Student: What surface does the binder cover on this target, an integron-associated effector binding protein domain-containing protein from Paenibacillus?

Tutor: It covers a strand with exposed hydrophobic side chains and the neighbouring loops, one of them acidic. All structures and binding effects here come from computer modelling rather than measurement.

Student: The target sequence is: MFKVFQVGEESEFIVAATSEEAVDDHWERIGGNDYYETKDAVPVLPINLDAKAKFEQEDGSYKEQSFRDFIGNDFVYQGPQVICWQE

The starting antibody Fv is: VH: QVQLQQSGAELVRPGTSVKMSCKAAGYFSKFSYLGWIKQRPGHGLEWIGDILPSTGKTNYNEKFKVKATLTADTSSVTAYMQLSSLTSEDSAIYYCTRTLQLRIDYWGQGTLVTVSA VL: DIVMTQSPSSLAMSVGQKVTLSCKSSQSVYVELYDGYNVAWYQQKPGQSPKMLVYFATFRASGVPDRFIGSGSGTDFTLTISSVQAEDLADYFCQQGAKLPPTFGAGTKLELK

How are residues labelled?

Tutor: H: and L: mark the binder's heavy and light chains, each numbered sequentially, and residues without a prefix belong to the target. Each variant is built on and compared with the reference, the best design so far.

Student: What does L:p.Tyr55Lys do? That framework tyrosine rests against Leu45.

Tutor: It is predicted to diminish binding, and the variant has no reliable pose. A flexible, charged lysine is probably a poor substitute for an aromatic ring over a leucine.

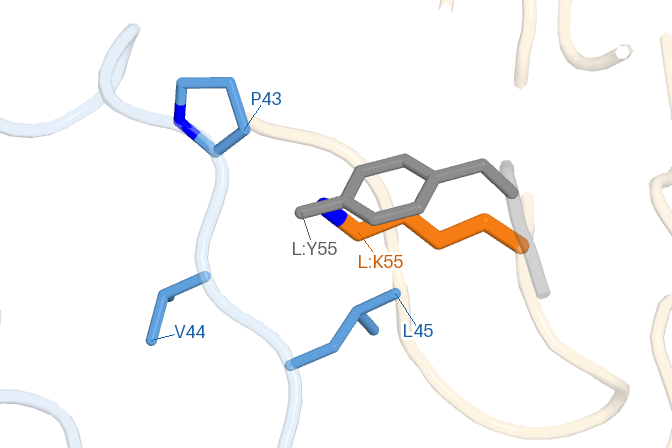
L:p.Tyr55Lys near Pro43, Val44 and Leu45, with the old side chain gray, the new one orange and target residues blue. These views use one predicted model apiece and draw its polar contacts as dashes; only those that persist from model to model count as bonds in the text.

Student: And H:p.Phe28Ala, in CDR-H1, where the phenylalanine only grazes Glu9?

Tutor: This variant is expected to be a weaker binder, and its placement is uncertain. So faint a contact does not explain the loss, though the ring might support the loop's shape.

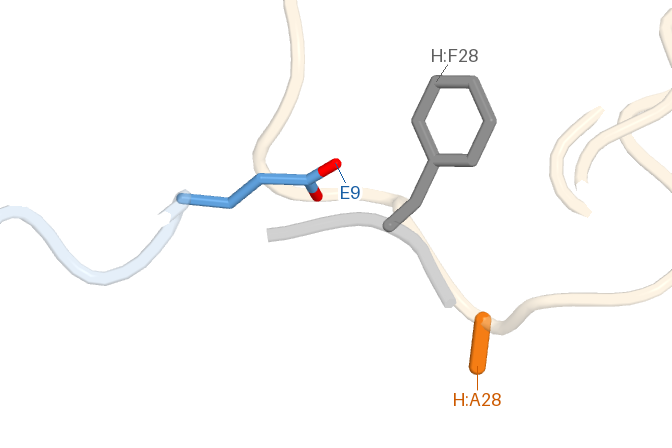
H:p.Phe28Ala near Glu9, with the variant laid onto the reference pose.

Student: In CDR-H3, H:Leu100 leans on Pro43. What about H:p.Leu100Val?

Tutor: The edit is predicted to diminish binding, with no dependable pose. Valine is also hydrophobic, but it is shorter and branches nearer the backbone, so it may fall short of the target.

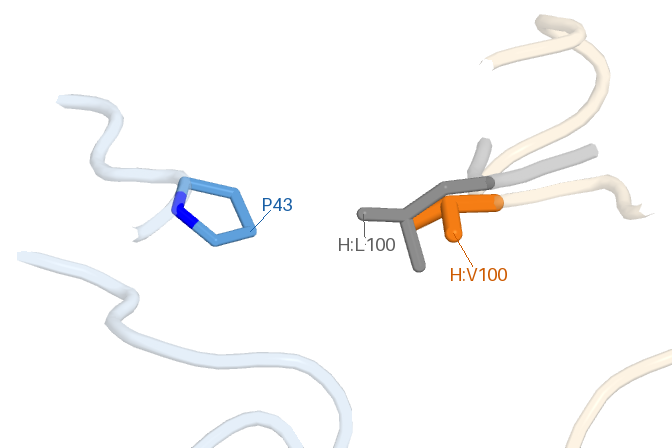
H:p.Leu100Val beside Pro43.

Student: L:Tyr34, in CDR-L1, hydrogen-bonds to Gln6 and lies against Gln6, Leu45 and Ile47. How does L:p.Tyr34Met fare?

Tutor: A weaker binder is expected, and the modelled complex is uncertain. Methionine offers hydrophobic bulk but lacks both the flat ring and a good hydrogen-bonding group for Gln6.

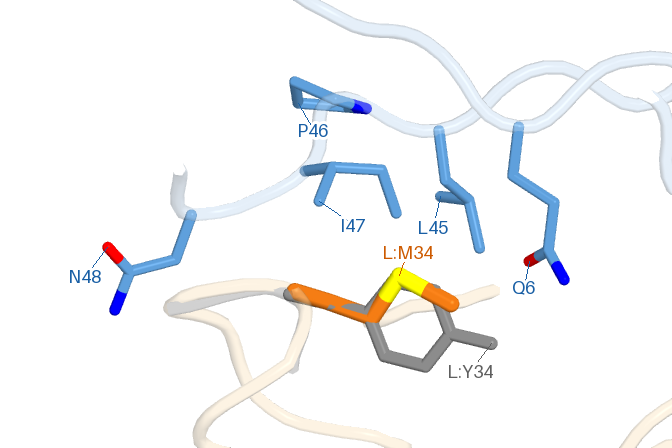
L:p.Tyr34Met with Gln6 and the stretch from Leu45 to Asn48.

Student: Its neighbour L:Asp35 sits against Asn48. What happens with L:p.Asp35Glu?

Tutor: That is predicted to diminish binding, leaving no trustworthy pose. The charge is unchanged, so the extra methylene may fit poorly beside Asn48 or disturb the loop.

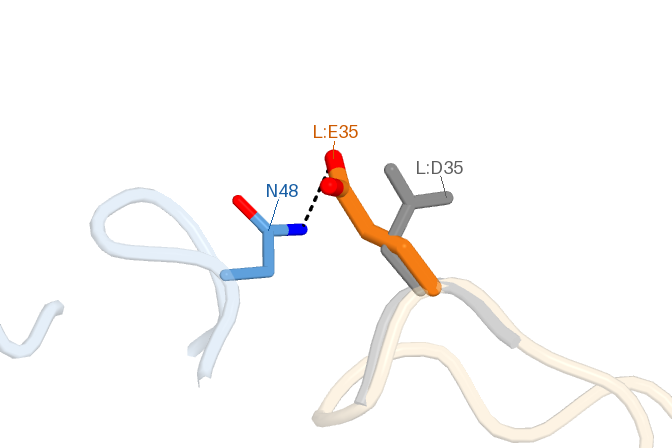
L:p.Asp35Glu beside Asn48.

Student: Consider L:p.Tyr34Phe/L:p.Asp35His/L:p.Ser62Thr. Besides those two CDR-L1 positions, it changes a CDR-L2 serine touching Asp40 and Ala41.

Tutor: The combination is expected to be a weaker binder, and its contacts cannot be read with confidence. Phenylalanine lacks the hydroxyl for bonding to Gln6, histidine replaces a small acid, and threonine adds a branch. Any of these could be responsible.

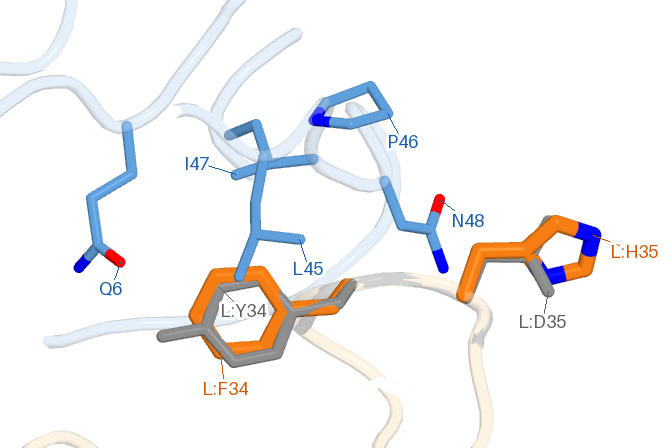
L:p.Tyr34Phe and L:p.Asp35His with Gln6 and Leu45 to Asn48.

Student: What about L:p.Tyr34Leu, replacing the ring that meets Gln6, Leu45 and Ile47?

Tutor: It is predicted to diminish binding, again without a settled pose. As with methionine, hydrophobicity alone seems insufficient where the target also presents a polar amide.

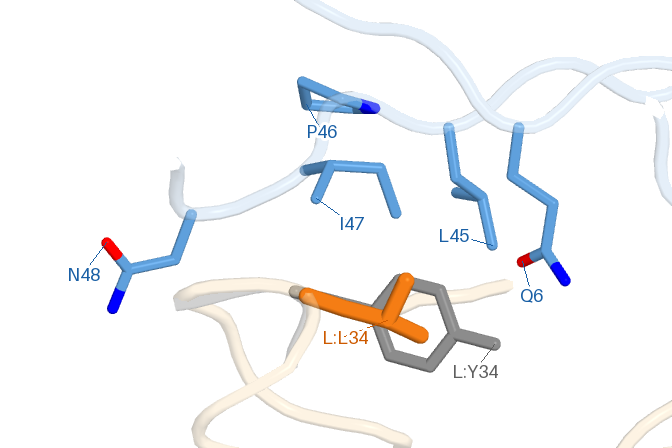
L:p.Tyr34Leu with Gln6 and Leu45 to Asn48.

Student: And L:p.Tyr34His, at that same site?

Tutor: This one is expected to be a stronger binder and becomes the reference. Histidine keeps the hydrogen bond to Gln6 and the packing against Gln6 and Leu45. It gives up Ile47 but adds a hydrogen bond to the backbone of Pro46. The site apparently suits a ring that can hydrogen-bond, which methionine, leucine and phenylalanine do not supply.

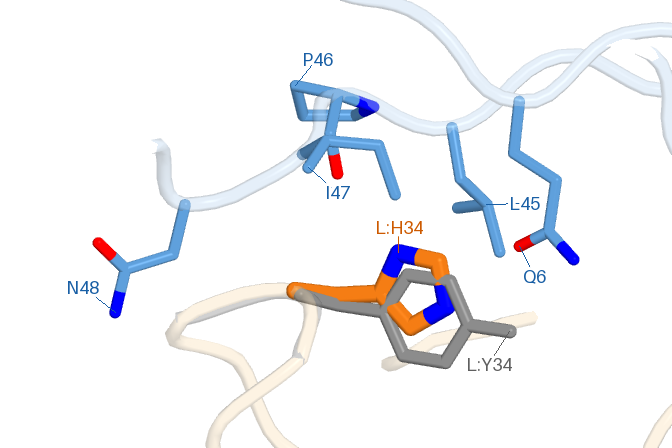
L:p.Tyr34His with Gln6 and Leu45 to Asn48.

Student: What does H:p.Ser29Gln/L:p.Glu32Asp do? The CDR-H1 serine now just brushes Glu10, while the CDR-L1 glutamate touches Ala51 and makes a backbone hydrogen bond to Asn48.

Tutor: Together they are predicted to diminish binding, and the pose is unreliable. One side chain grows while the other shrinks, and this variant cannot separate their effects.

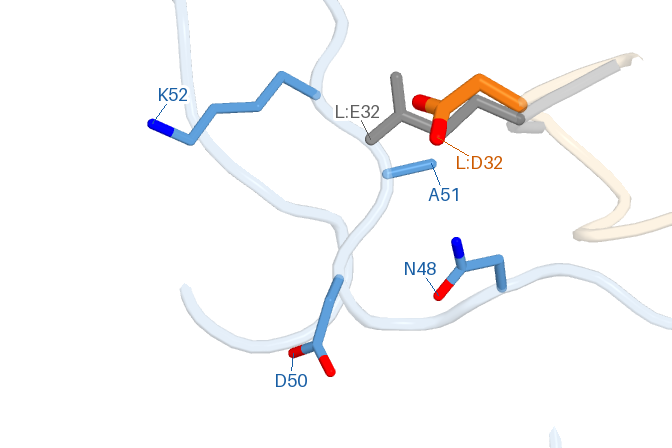
L:p.Glu32Asp near Asn48, Asp50, Ala51 and Lys52.

Student: In this reference, H:Phe31 of CDR-H1 rests on Glu10. How about H:p.Phe31His?

Tutor: Predicted binding is about the same, so the reference stays. Histidine rests on Glu10 too, suggesting that this contact does not need a strongly hydrophobic ring.

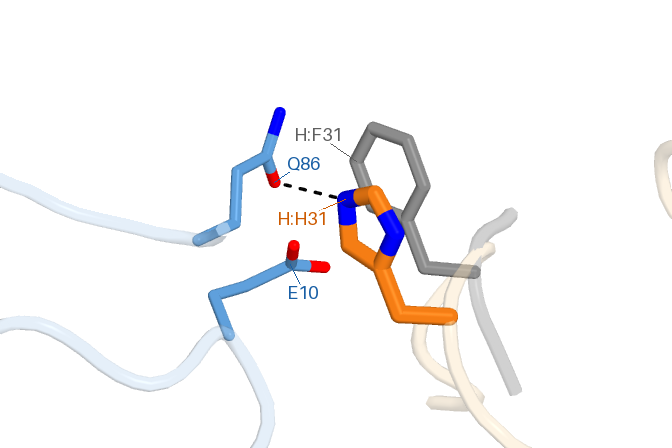
H:p.Phe31His near Glu10 and Gln86.

Student: Take H:p.Tyr27Gly/L:p.Leu33Ile/L:p.Ser62Thr. H:Tyr27, in CDR-H1, hydrogen-bonds to Glu10 and touches Tyr35. L:Leu33, in CDR-L1, nestles against Ile47 and Phe67 and pairs its backbone with that of Asn48. L:Ser62 meets Asp40 and Ala41.

Tutor: The variant is expected to be a much weaker binder, with no credible pose. Glycine removes the tyrosine's ring and hydroxyl, while isoleucine and threonine put branches next to the backbone. Three contact sites change at once, so the loss cannot be assigned to one.

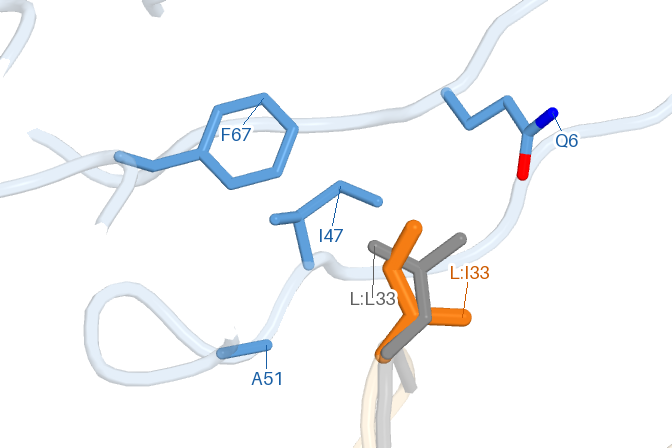
L:p.Leu33Ile among Gln6, Ile47, Ala51 and Phe67.

Student: What if L:p.Leu33His alone replaces the leucine against Ile47 and Phe67?

Tutor: That is predicted to diminish binding sharply, and the pose is uncertain. A polar ring probably fits this hydrophobic patch badly, and it could also unsettle the backbone bond to Asn48.

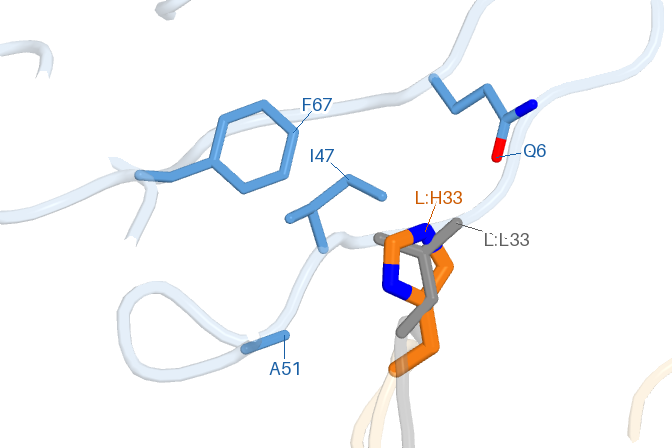
L:p.Leu33His among Gln6, Ile47, Ala51 and Phe67.

Student: And H:p.Ser29Gln by itself, where the serine skims Glu10?

Tutor: It is expected to be a weaker binder, with no firm placement. The slight contact offers little explanation, although the loop may need a small residue. This edit could be enough to account for the earlier result with L:p.Glu32Asp.

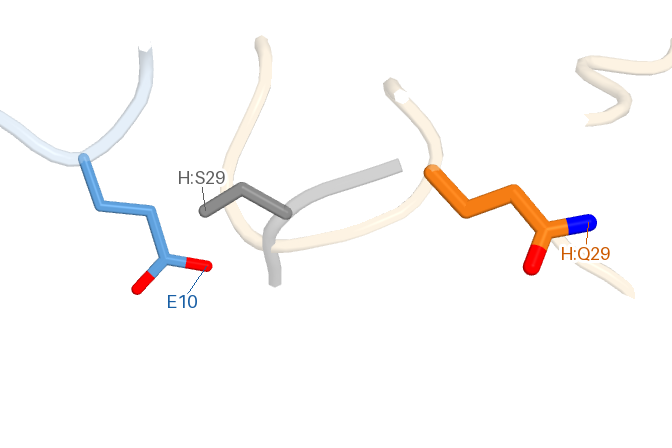
H:p.Ser29Gln near Glu10, with the variant laid onto the reference pose.

Student: How does H:p.Leu100Tyr/L:p.Ser62Asn fare? The leucine touches Pro43, and the serine touches Asp40 and Ala41.

Tutor: The pair is predicted to diminish binding. H:Tyr100 lies against Glu9 instead of Pro43 and hydrogen-bonds to Ser11 and the Gly8 backbone. L:Asn62 retains only Ala41, and H:Arg98 stops packing against Glu9. The new bonds may not repay those losses, though either edit could be the cause.

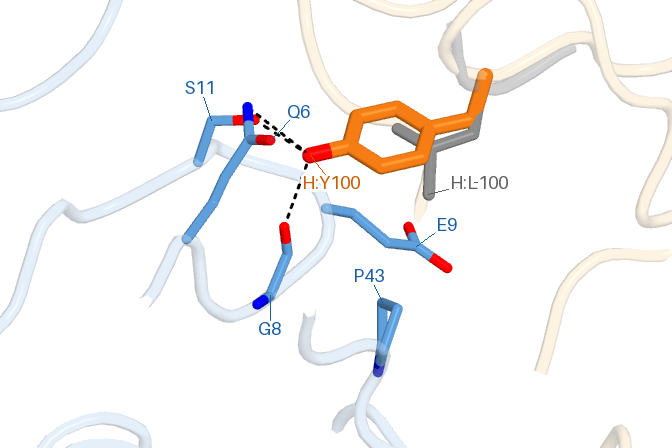
H:p.Leu100Tyr with Gln6, Gly8, Glu9, Ser11 and Pro43.

Student: What about H:p.Phe31Glu/L:p.Glu32Asp/L:p.Ser62Gly? The old residues meet Glu10, Asn48 and Ala51, and Asp40 and Ala41, respectively.

Tutor: This is expected to be a much stronger binder, and all three edits enter the reference. H:Glu31 only lightly touches Glu9, Glu10, Ser11, Gln86 and Glu87. L:Asp32 loses Ala51 but keeps the backbone bond to Asn48 and adds another hydrogen bond to it. L:Gly62 and the neighbouring L:Gly63 both bond to Asp40 through their backbones.

The shorter acid may line up better with Asn48, and glycine may let the backbone approach Asp40 more closely, but no edit can be credited individually.

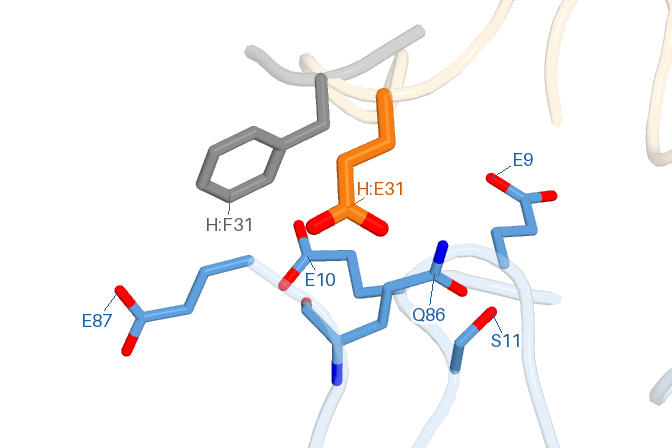
H:p.Phe31Glu near Glu9, Glu10, Ser11, Gln86 and Glu87.

Student: H:p.Lys57Glu/L:p.Gly97Ser changes residues in CDR-H2 and CDR-L3 that have no steady contact with the target. What is the result?

Tutor: The pair is predicted to boost binding and joins the reference. Neither new residue makes a steady contact either. Elsewhere, H:Tyr27 and H:Leu100 gain packing against Glu9 while H:Arg98 loses it, H:Gln101 trades its hydrogen bond to Gln6 for packing, and L:Leu33 leaves Phe67. These shifts do not clearly explain the gain, which may come indirectly through loop shape.

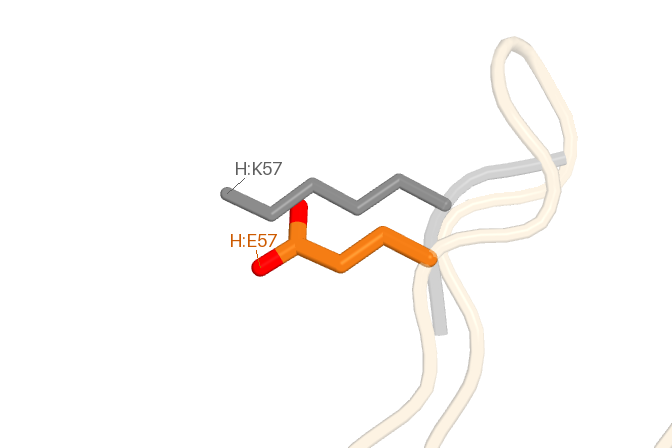
H:p.Lys57Glu, with no target residue close enough to draw.

Student: And H:p.Glu31Ala/H:p.Ser32Tyr/H:p.Leu100Tyr? H:Glu31 now hydrogen-bonds to Ser11, H:Ser32 has no steady contact, and H:Leu100 rests on Glu9.

Tutor: A weaker binder is expected. H:Ala31 makes no steady contact. Both new tyrosines press against Glu9, with H:Tyr32 hydrogen-bonding to it and H:Tyr100 bonding to its backbone and to Ser11. Meanwhile H:Tyr27 loses its packing with Glu9 and Glu10, and H:Gln101 with Gln6. The added rings may crowd out existing contacts, though the alanine could also contribute.

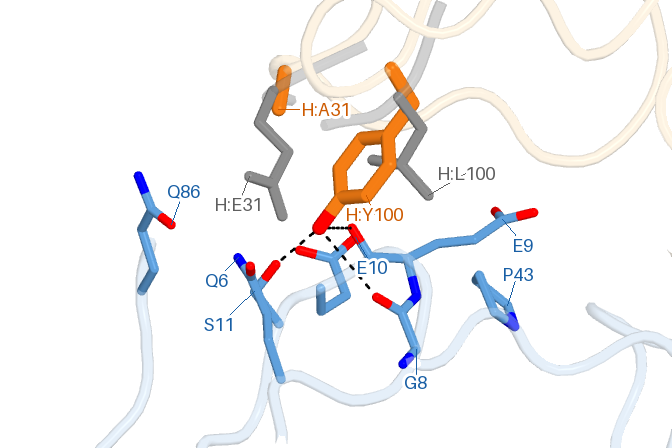
H:p.Leu100Tyr and H:p.Glu31Ala near Gln6, Gly8 to Ser11, Pro43 and Gln86.

Student: Which design is best overall?

Tutor: The one carrying H:p.Phe31Glu/H:p.Lys57Glu/L:p.Glu32Asp/L:p.Tyr34His/L:p.Ser62Gly/L:p.Gly97Ser. It is expected to be a much stronger binder than the starting design, and its interface is modelled with confidence.

Its sequence is: VH: QVQLQQSGAELVRPGTSVKMSCKAAGYFSKESYLGWIKQRPGHGLEWIGDILPSTGETNYNEKFKVKATLTADTSSVTAYMQLSSLTSEDSAIYYCTRTLQLRIDYWGQGTLVTVSA VL: DIVMTQSPSSLAMSVGQKVTLSCKSSQSVYVDLHDGYNVAWYQQKPGQSPKMLVYFATFRAGGVPDRFIGSGSGTDFTLTISSVQAEDLADYFCQQSAKLPPTFGAGTKLELK

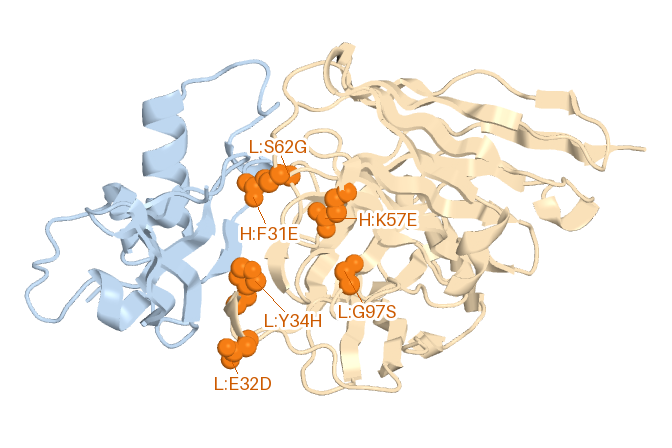
The final complex, with the target pale blue, the binder pale orange and side chains that differ from the start as orange spheres.

Student: So what does this target want from a binder?

Tutor: Along the stretch from Val44 to Asn48, the predictions favor hydrophobic packing combined with backbone hydrogen bonds. Aromatic L:Tyr55, L:Phe56 and L:Phe59 cover Leu45, with L:Tyr55 also bonding to the Val44 backbone. L:Leu33 supplies an aliphatic side chain for Ile47, and L:His34 a polar ring that reaches the Pro46 backbone. The short acids L:Asp32 and L:Asp35 meet Asn48, and a glycine pair lies near Asp40.

At the acidic loop, the favored design has H:Arg98 forming a salt bridge with Glu9, H:Leu100 resting against that glutamate, and H:Tyr27 packing and hydrogen-bonding at Glu10. Polar H:Glu31 and H:Gln101 bond to Ser11.

The predictions argue against lysine in place of L:Tyr55, histidine for L:Leu33, nonpolar replacements for L:His34, longer side chains for L:Asp35 or H:Ser29, and trimming H:Phe28 or H:Leu100. Both combinations containing H:Tyr100 also lose ground despite new hydrogen bonds, so the predictions favor additions that leave the surrounding packing intact.